Computed changes in a minibinder against the RNase H-like domain of a Durocryptodira reverse transcriptase

The target is the reverse transcriptase RNase H-like domain-containing protein from Durocryptodira, and the binder is a 74-residue minibinder.

Target sequence: MSLRPPNYSKPFHLFVHERGGIASGVLTQLSGPHHFPLAFYSQQIDPVAQETPSCTRTLAAAALLITKAKSLTLGHFTTVWTSHALVNFCGNK

Starting binder sequence: PPSPDDVAIAMPDPDRQVEFVRYLIALPGSPVNRDALRRLIEAGRRGPEAAGRVSEELFDEVKREVERRRRAAQ

Modelled complex:
Amino acid sequence: MSLRPPNYSKPFHLFVHERGGIASGVLTQLSGPHHFPLAFYSQQIDPVAQETPSCTRTLAAAALLITKAKSLTLGHFTTVWTSHALVNFCGNK
Amino acid sequence: PPSPDDVAIAMPDPDRQVEFVRYLIALPGSPVNRDALRRLIEAGRRGPEAAGRVSEELFDEVKREVERRRRAAQ
């Protein structure tokens, strides 16, 4: 399966997940109603962050993958999506 | 594939996106952090443009709260 080249007249979407200390993500653009992948990312998060709660790990993963995606997005508008479960883990007192 | 219930952070500048995320990391368990994430979910349901507006508004709010906490800890 081949990835599509970026279309710099369209905005980017970056989907981020974290599990077991591994940040994974997919950079996409829409074609009609469908997201098409431009790149896939996988990288271990900082060892210190791996000992933090899931909320913090997911946010750390987001920061890491936003930085990695810059080589393709070249600073163009990007929406970063992370799991809504984040609200329950980050903000609950 | 995206879920309309995901948290959406949308800023024109990726360096500001990273800074925003780092401010959110600095406020775990804060009512400000929980409120920010909830508003980002709702904005994401409306689309990237709404998420962008809300992200920019929240950046200032979250930054101010982080700075307030840092001063209070001195």
């Amino acid at each position: 399966m081949s990835l599509r080249p970026p279309n710099y007249s369209k905005p980017f979407h970056l989907f981020v997940h974290e599990r077991g200390g591994i940040a994974s993500g997919v950079l996409t653009q829409l074609s009609g109603p469908h997201h098409f992948p431009l790149a896939f990312y996988s990288q271990q998060i900082d060892p210190v962050a791996q000992e933090t709660p899931s909320c913090t790990r997911t946010l750390a993963a987001a920061a890491l993958l936003i930085t990695k995606a810059k080589s393709l997005t070249l600073g163009h508008f990007t929406t970063v999506w992370t799991s809504h479960a984040l609200v329950n883990f980050c903000g609950n007192k | 594939p995206p879920s309309p219930d995901d948290v959406a952070i949308a800023m024109p500048d990726p360096d500001r996106q990273v800074e925003f995320v780092r401010y959110l990391i600095a406020l775990p368990g804060s009512p400000v952090n929980r409120d920010a994430l909830r508003r980002l979910i709702e904005a994401g349901r409306r689309g990237p443009e709404a998420a962008g507006r809300v992200s920019e508004e929240l950046f200032d709010e979250v930054k101010r709260e982080v700075e307030r906490r840092r001063r209070a800890a001195q």

Every structure and every effect on binding described here comes from computer prediction, and none has been measured.

1. The first variant carries two mutations, aspartate 15 to asparagine and leucine 24 to valine, both in the binder's first helix. Once the pair is in the sequence, affinity is predicted to be far lower than that of the starting design, which remains the baseline. In the baseline, Asp15 forms a salt bridge with the target's Lys70, and Leu24 lies against the target's Leu59. The variant has no reliably placed interface. Asparagine is uncharged and cannot form the salt bridge, while valine is smaller than leucine, so either change could plausibly hurt; the pair does not show which matters more.

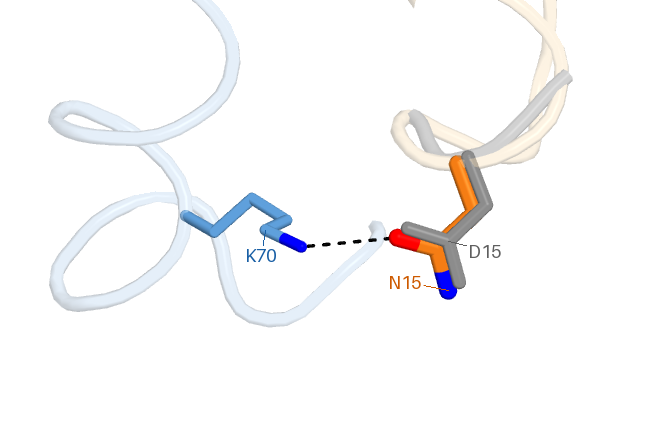
Aspartate 15 to asparagine, near the target's Lys70, with the old side chain in gray, the new one in orange and the target's residues in blue. Only one of the repeated predictions is pictured each time, with dashes for its possible hydrogen bonds; some don't hold up in repeat predictions, and the text doesn't count them.

2. The next mutation is proline 12 to arginine, in the loop between the binder's first strand and first helix. All told, the arginine 12 variant is predicted to bind the target more strongly, and it becomes the baseline. Pro12 rests on the target's Phe77; Arg12 makes only light contact with Gly75, His76 and Phe77. Nearby, the backbone of Met11 gains a hydrogen bond with the backbone of the target's Thr78, although Pro2 loses His35 and Gly29 loses its backbone bond with Cys90. The new strand bond may account for part of the gain, since the arginine itself touches so little.

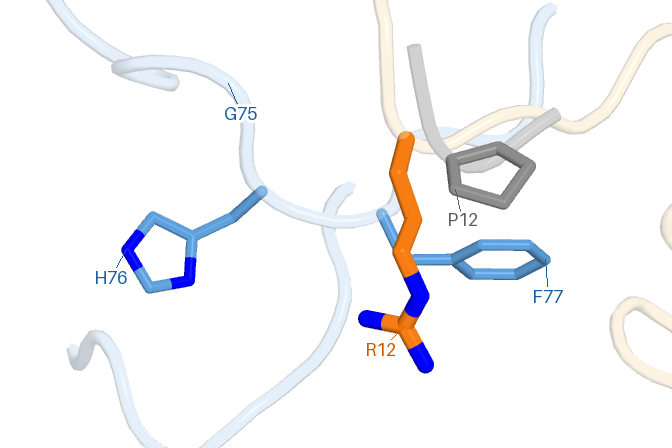
Proline 12 to arginine, beside the target's Gly75, His76 and Phe77.

3. Glycine 52 to valine places a side chain on the binder's third helix where there was none. The binder bearing valine 52 is predicted to stick to the target worse than the running best, by a plain margin, so glycine stays. Gly52 only grazes the target's Phe77, whereas Val52 sits firmly against it. Val21 also gains contact with Ala63, but Val18 loses that residue and Met11 loses its backbone bond with Thr78. The added bulk probably disturbs the neighbouring strand, at a cost greater than the new greasy contact repays.

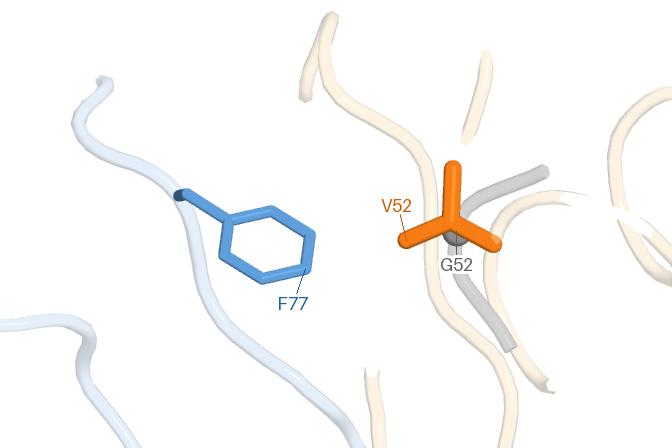
Glycine 52 to valine, beside the target's Phe77.

4. Glutamine 17 to tryptophan changes the first helix where it faces the target's Ile66. It would seem that this mutation leaves predicted affinity for the target far lower, and the baseline does not change. Gln17 lies on Ile66 while its side chain hydrogen-bonds to the backbone of Thr78. Trp17 keeps Ile66 and adds Ala62, but the hydrogen bond is gone, and Pro14 loses its contact with Lys70. Ile41 gains Cys90 without rescuing the variant. The likely reason is that a large aromatic ring cannot replace the polar group that satisfies Thr78.

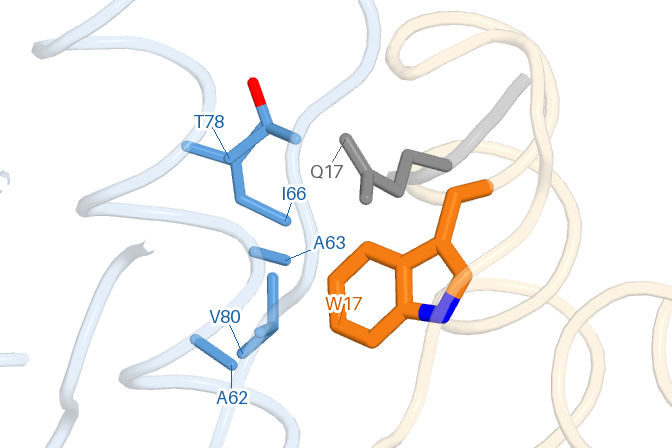
Glutamine 17 to tryptophan, among the target's Ala62, Ala63, Ile66, Thr78 and Val80.

5. Arginine 34 to glutamate reverses a charge on the binder's second helix. Once glutamate 34 is in the sequence, affinity is predicted to be far lower, and arginine is retained. In the baseline, Arg34 has only a slight contact with the target's Cys90. The glutamate variant is not given a dependable position on the target. So light a contact does not explain so large a loss; the change from positive to negative charge is the obvious difference, but what it upsets is not visible.

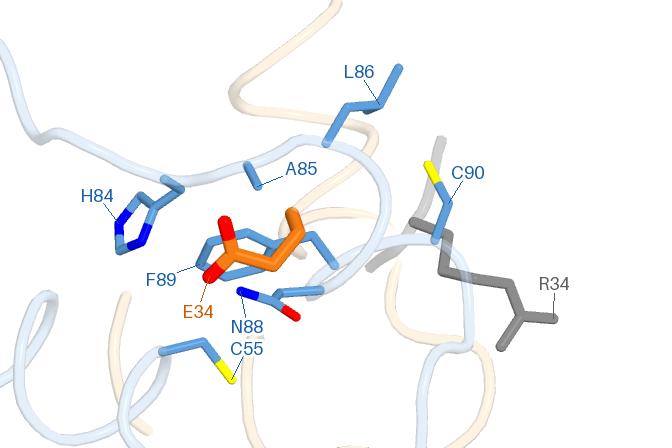
Arginine 34 to glutamate, with the variant laid onto the earlier design's pose near the target's Cys55, His84, Ala85, Leu86, Asn88, Phe89 and Cys90.

6. Two mutations come together here: leucine 37 to tryptophan on the second helix, and glycine 52 to valine on the third. All told, the double variant is predicted to bind the target much more weakly, and the baseline stands. Leu37 has no lasting contact with the target in this baseline, and Gly52 only brushes Phe77. With both changed, no trustworthy interface is predicted. Valine 52 alone costs less against the same baseline, so tryptophan 37 probably adds to the damage, perhaps because its ring is too large for the space leucine occupies.

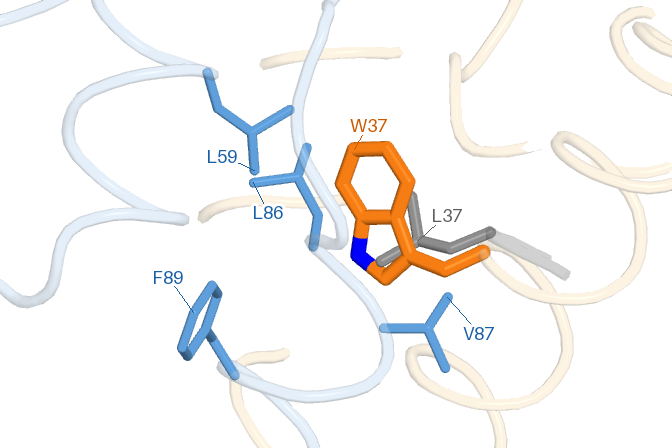
Leucine 37 to tryptophan, near the target's Leu59, Leu86, Val87 and Phe89.

7. Valine 18 to tryptophan enlarges a side chain in the middle of the first helix's contact with the target. The binder bearing tryptophan 18 is predicted to stick to the target far worse than the running best, and valine stays. Val18 nestles against Ala63 and Ile66 on a target helix. With tryptophan in its place, the prediction no longer settles on a clear binding position. Both side chains are greasy, so size is the likelier problem: valine suits the close approach of the two helices, and tryptophan probably forces them apart.

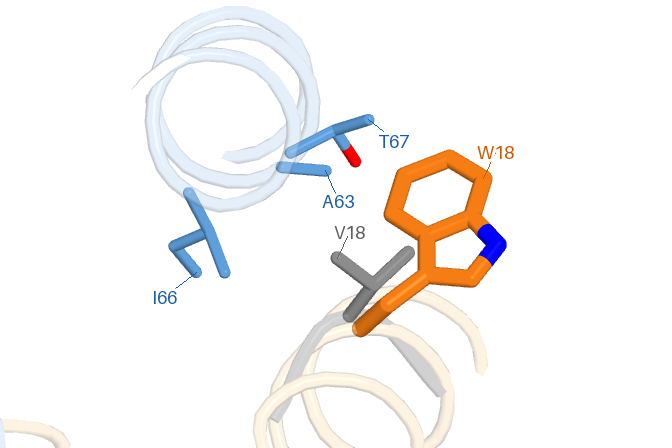
Valine 18 to tryptophan, facing the target's Ala63, Ile66 and Thr67.

8. This variant combines aspartate 5 to glycine, in the loop before the first strand, with methionine 11 to phenylalanine, within that strand. It would seem that the pair leaves predicted affinity for the target higher, and both mutations enter the baseline. Asp5 lightly touches the target's His84; Gly5 does the same and also reaches Ser83. Residue 11 keeps its backbone hydrogen bond with Thr78 whichever side chain it carries. These contacts hardly change and do not explain the gain, nor can it be assigned to one mutation. The aromatic ring of Phe11 may help through added greasy surface.

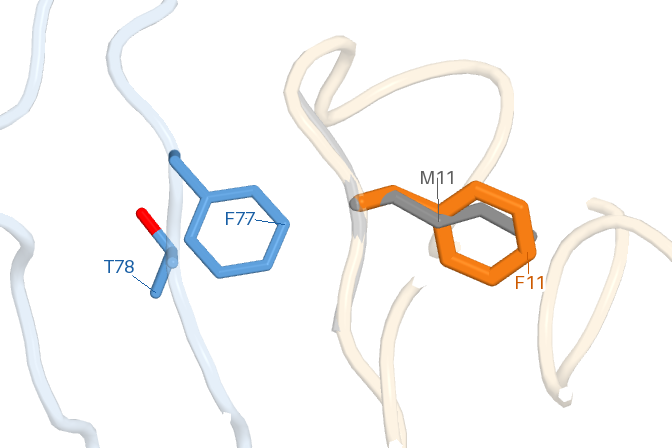
Methionine 11 to phenylalanine, near the target's Phe77 and Thr78.

9. Leucine 24 to isoleucine is a small change in the first helix, opposite the target's Leu59. Once isoleucine 24 is in the sequence, affinity is predicted to be far lower, so leucine remains. The contact with Leu59 survives, and Gln17 even gains one with Val80, so the listed contacts do not explain the loss. Leucine and isoleucine have the same size and greasiness and differ only in where they branch. The site therefore appears sensitive to side-chain shape.

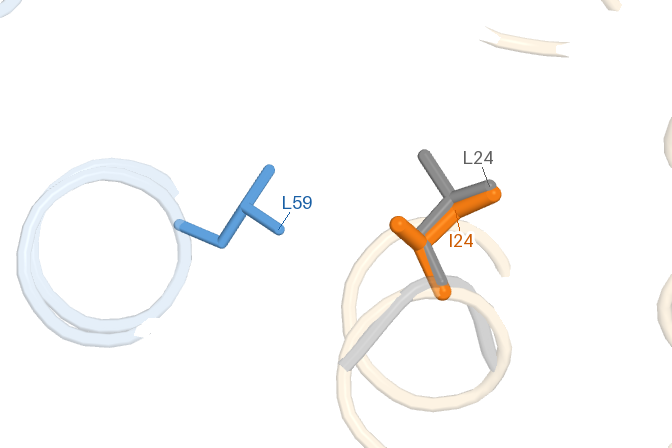
Leucine 24 to isoleucine, against the target's Leu59.

10. Arginine 12 to lysine and valine 21 to lysine are tried together, the first in the loop before helix 1 and the second within that helix. All told, the double variant is predicted to bind the target much more weakly, and the baseline is kept. Arg12 has slight contact with Gly75, His76 and Phe77, while Val21 lies on Leu59. Neither lysine receives a confident placement. The mutation at 12 preserves the positive charge, whereas the one at 21 puts a charge against a greasy leucine; the latter seems the likelier fault, though the two are not separated.

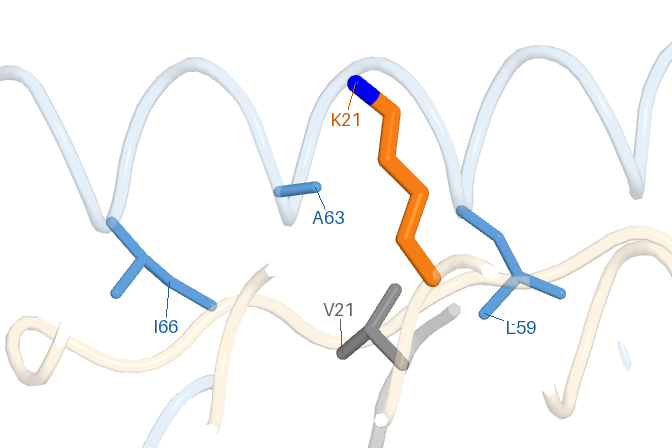
Valine 21 to lysine, with the variant laid onto the earlier design's pose near the target's Leu59, Ala63 and Ile66.

11. Valine 21 to serine, in helix 1, is joined by arginine 34 to phenylalanine, in helix 2. The binder bearing both is predicted to stick to the target far worse than the running best, which is unchanged. Val21 again covers Leu59. Arg34 now lies along Gly91 and Asn92, and its side chain hydrogen-bonds to the backbone of Gly91. The variant's own interface cannot be predicted with confidence. Serine offers little greasy surface, and phenylalanine can neither carry the charge nor make that hydrogen bond, so both may contribute.

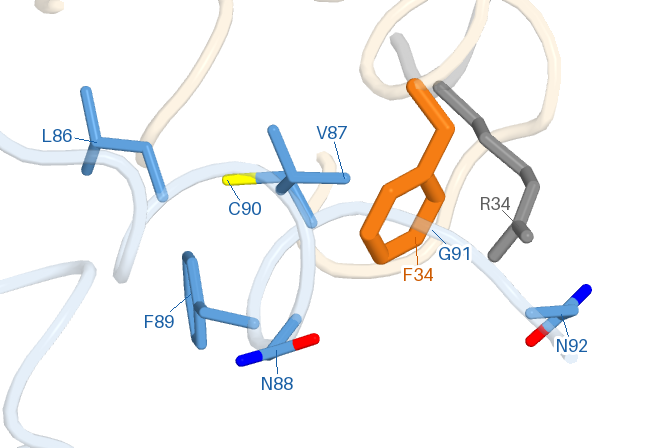
Arginine 34 to phenylalanine, with the variant laid onto the earlier design's pose near the target's Leu86, Val87, Asn88, Phe89, Cys90, Gly91 and Asn92.

12. Asparagine 33 to glutamine lengthens a side chain at the start of the second helix. It would seem that glutamine 33 leaves predicted affinity for the target higher, and it joins the baseline. Both residues lie against the target's Cys90, and the only recorded shift elsewhere is a loss, as Val18 gives up Ala63. The contacts therefore do not account for the improvement. Glutamine keeps asparagine's polar amide on a longer chain, and that extra reach may let it cover Cys90 more fully.

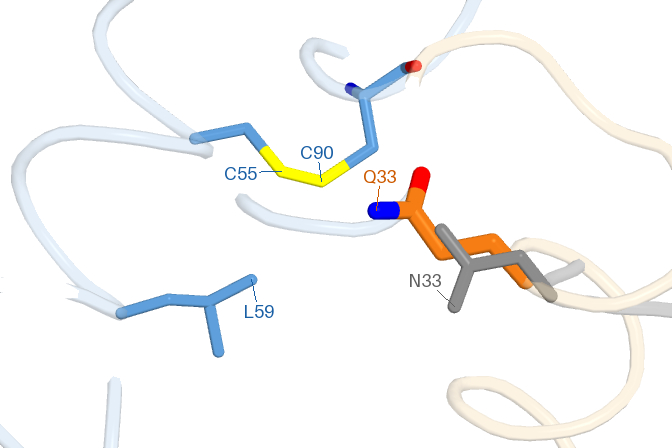
Asparagine 33 to glutamine, near the target's Cys55, Leu59 and Cys90.

13. Leucine 24 to valine returns to the first helix, this time as a single mutation. Once valine 24 is in the sequence, affinity is predicted to be lower, plainly but not drastically, and leucine stays. The firm contact of Leu24 with Leu59 shrinks to a slight one, while Val18 recovers Ala63. Valine is a carbon shorter and probably leaves part of Leu59 uncovered. The isolated change shows that valine is unfavourable here, though it does not reveal how much asparagine 15 contributed when the two were paired.

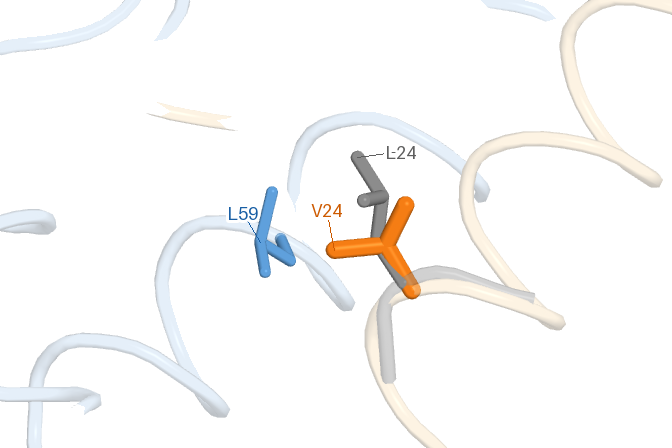
Leucine 24 to valine, against the target's Leu59.

14. Proline 48 to alanine alters the third helix where it comes near the target's His13, Phe77 and Thr79. All told, the alanine 48 variant is predicted to bind the target more weakly, and proline is retained. Both residues make the same slight contacts. Elsewhere, Asp6 gains Ser83 and Gly5 loses its backbone hydrogen bond with His84. Nothing at position 48 itself explains the result; alanine's smaller greasy surface is one possible cause.

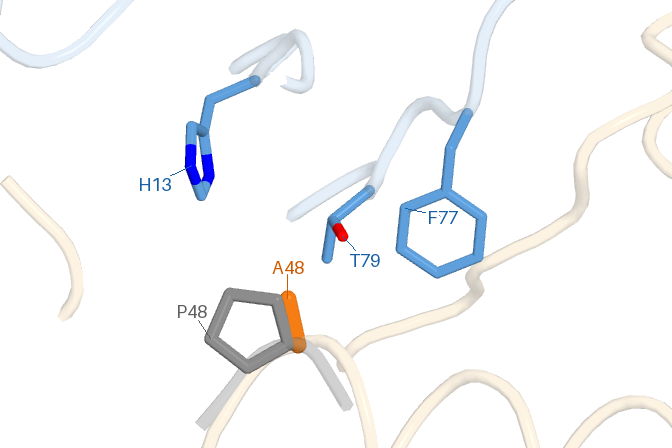
Proline 48 to alanine, near the target's His13, Phe77 and Thr79.

15. Glycine 5 to lysine, in the loop before the first strand, is paired with isoleucine 41 to threonine, on the second helix. The binder bearing both is predicted to stick to the target about as well as the running best, and neither mutation is adopted. Gly5 gives up its backbone bond with His84, but Lys5 lies against that residue and the side chain of Asp6 now hydrogen-bonds to its backbone. Ile41 covers His84 and Val87, while the smaller, more polar Thr41 just reaches Val87. Val18 regains Ala63. Gains and losses may simply offset each other.

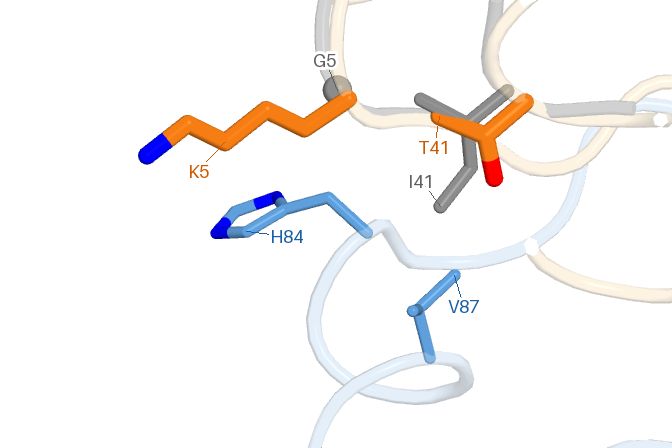
Glycine 5 to lysine and isoleucine 41 to threonine, near the target's His84 and Val87.

16. Alanine 10 to glutamine, in the first strand, is combined with arginine 34 to threonine, in helix 2. It would seem that the pair leaves predicted affinity for the target far lower, and the baseline holds. Gln10 keeps Ala10's contacts with Phe77 and Thr79 and adds a hydrogen bond to Thr79. Thr34 retains only a faint touch on Gly91, losing Cys90 and Asn92. Pro14 gains Gly75, but the backbone bonds from Gly5 to His84 and from Phe11 to Thr78 disappear. One new polar contact probably does not repay these losses, and the share of each mutation is unknown.

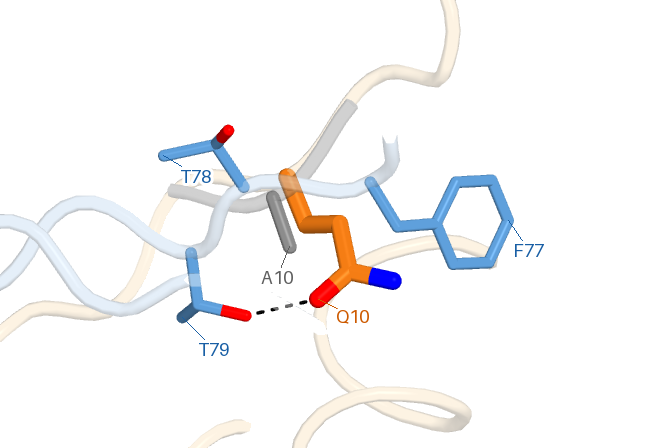
Alanine 10 to glutamine, near the target's Phe77, Thr78 and Thr79.

17. Proline 1 to tryptophan puts a large aromatic side chain at the binder's first residue. Once tryptophan 1 is in the sequence, affinity is predicted to be essentially unchanged, and proline is kept. Pro1 lightly touches the target's Phe15 and His35; Trp1 settles against Phe15 and Val26, and Val18 gains Ala63. The extra greasy contact brings no visible benefit, perhaps because holding a chain end in place offsets it.

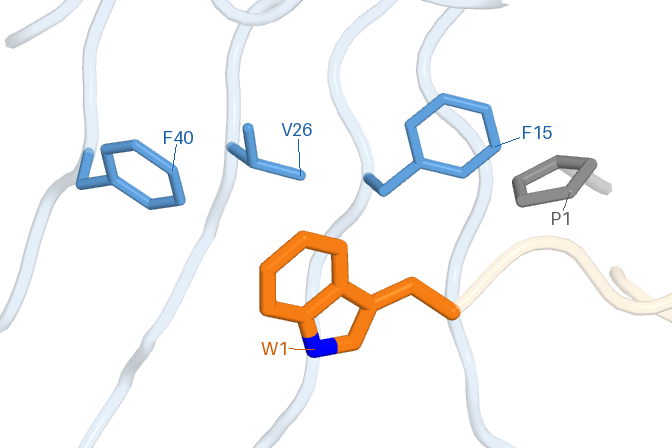
Proline 1 to tryptophan, with the old binder laid onto the new pose near the target's Phe15, Val26 and Phe40.

18. Glycine 5 to aspartate restores the starting residue in the loop before the first strand. All told, the aspartate 5 variant is predicted to bind the target no differently, and glycine stays in the baseline. Gly5's backbone hydrogen bond with His84 is replaced by contact between Asp5 and Ala85, an exchange that appears even. This suggests that phenylalanine 11 supplied most of the gain when the two mutations arrived together, although glutamine 33 has since joined the sequence and the inference is indirect.

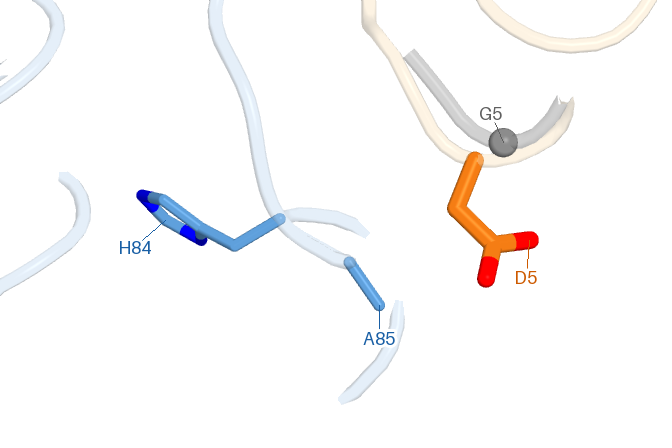
Glycine 5 to aspartate, near the target's His84 and Ala85.

19. Leucine 24 to methionine and isoleucine 25 to valine change two neighbours in the first helix. The binder bearing both is predicted to stick to the target far worse than the running best, so neither is carried forward. Leu24's firm hold on Leu59 becomes a passing touch with methionine. Ile25 lies on Leu59 and Ala60, but Val25 keeps only Leu59. Pro14 gains Gly75, which does not compensate. The likely cause is reduced greasy coverage of the target helix, shared between the two mutations in unknown proportion.

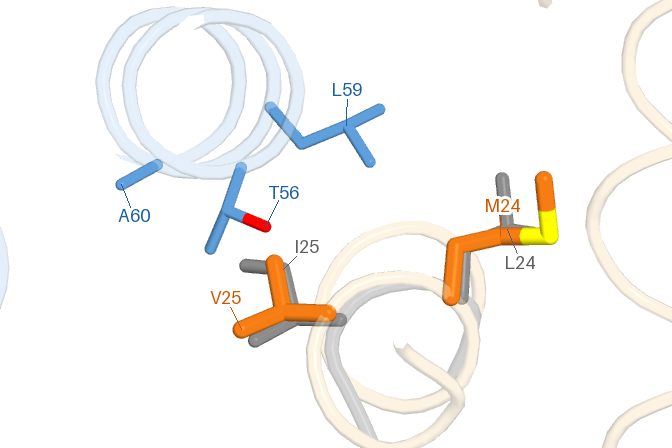
Leucine 24 to methionine and isoleucine 25 to valine, near the target's Thr56, Leu59 and Ala60.

The best design overall is therefore the baseline reached with glutamine 33. It differs from the start by glycine 5, phenylalanine 11, arginine 12 and glutamine 33, and its predicted binding is far stronger.

Final binder sequence: PPSPGDVAIAFRDPDRQVEFVRYLIALPGSPVQRDALRRLIEAGRRGPEAAGRVSEELFDEVKREVERRRRAAQ

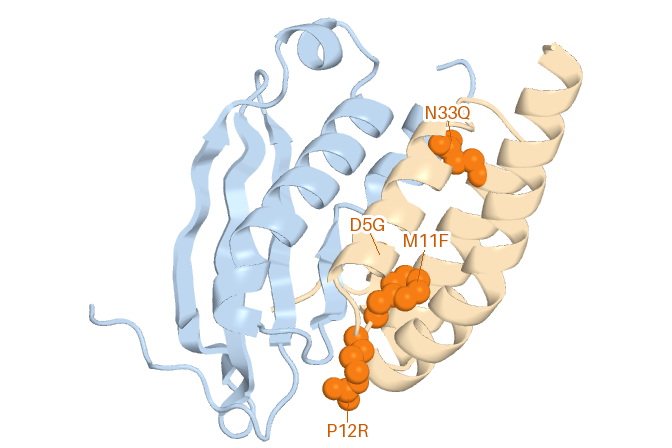
The whole final complex, with the target in pale blue, the binder in pale orange and the side chains that differ from the start shown as orange spheres.

What this target wants, as far as the predictions show, is a closely fitted greasy helix beside a well-paired strand. On helix 1, they favor leucine at 24, where valine and isoleucine each fail alone and methionine fails in company. Valine 18 should stay small, since tryptophan is strongly disfavored. Valine 21 and isoleucine 25 cover the same target helix, around Leu59, and are best left greasy, although their replacements were only tested in pairs. Glutamine 17 needs its polar side chain for the backbone of Thr78. Aspartate 15 is worth keeping for Lys70, with the caution that its loss was never tested alone.

Along the first strand, the backbone bonds of Val7 with Thr82, Ile9 with Val80 and Phe11 with Thr78 hold the final predicted complex together. Phenylalanine suits position 11, probably in its own right, and arginine improves on proline at 12. On helix 2, glutamine 33 is favored against Cys90, and arginine 34 should be kept: glutamate fails alone, while phenylalanine and threonine fail alongside other changes. On helix 3, glycine 52 and proline 48 are both preferred to the single replacements tried.

Positions 1 and 5 are more forgiving, and offer room for changes made for other reasons. The predictions advise against large rings in the tight helix contacts, charge against Leu59, and new contacts bought at the expense of the strand's backbone bonds.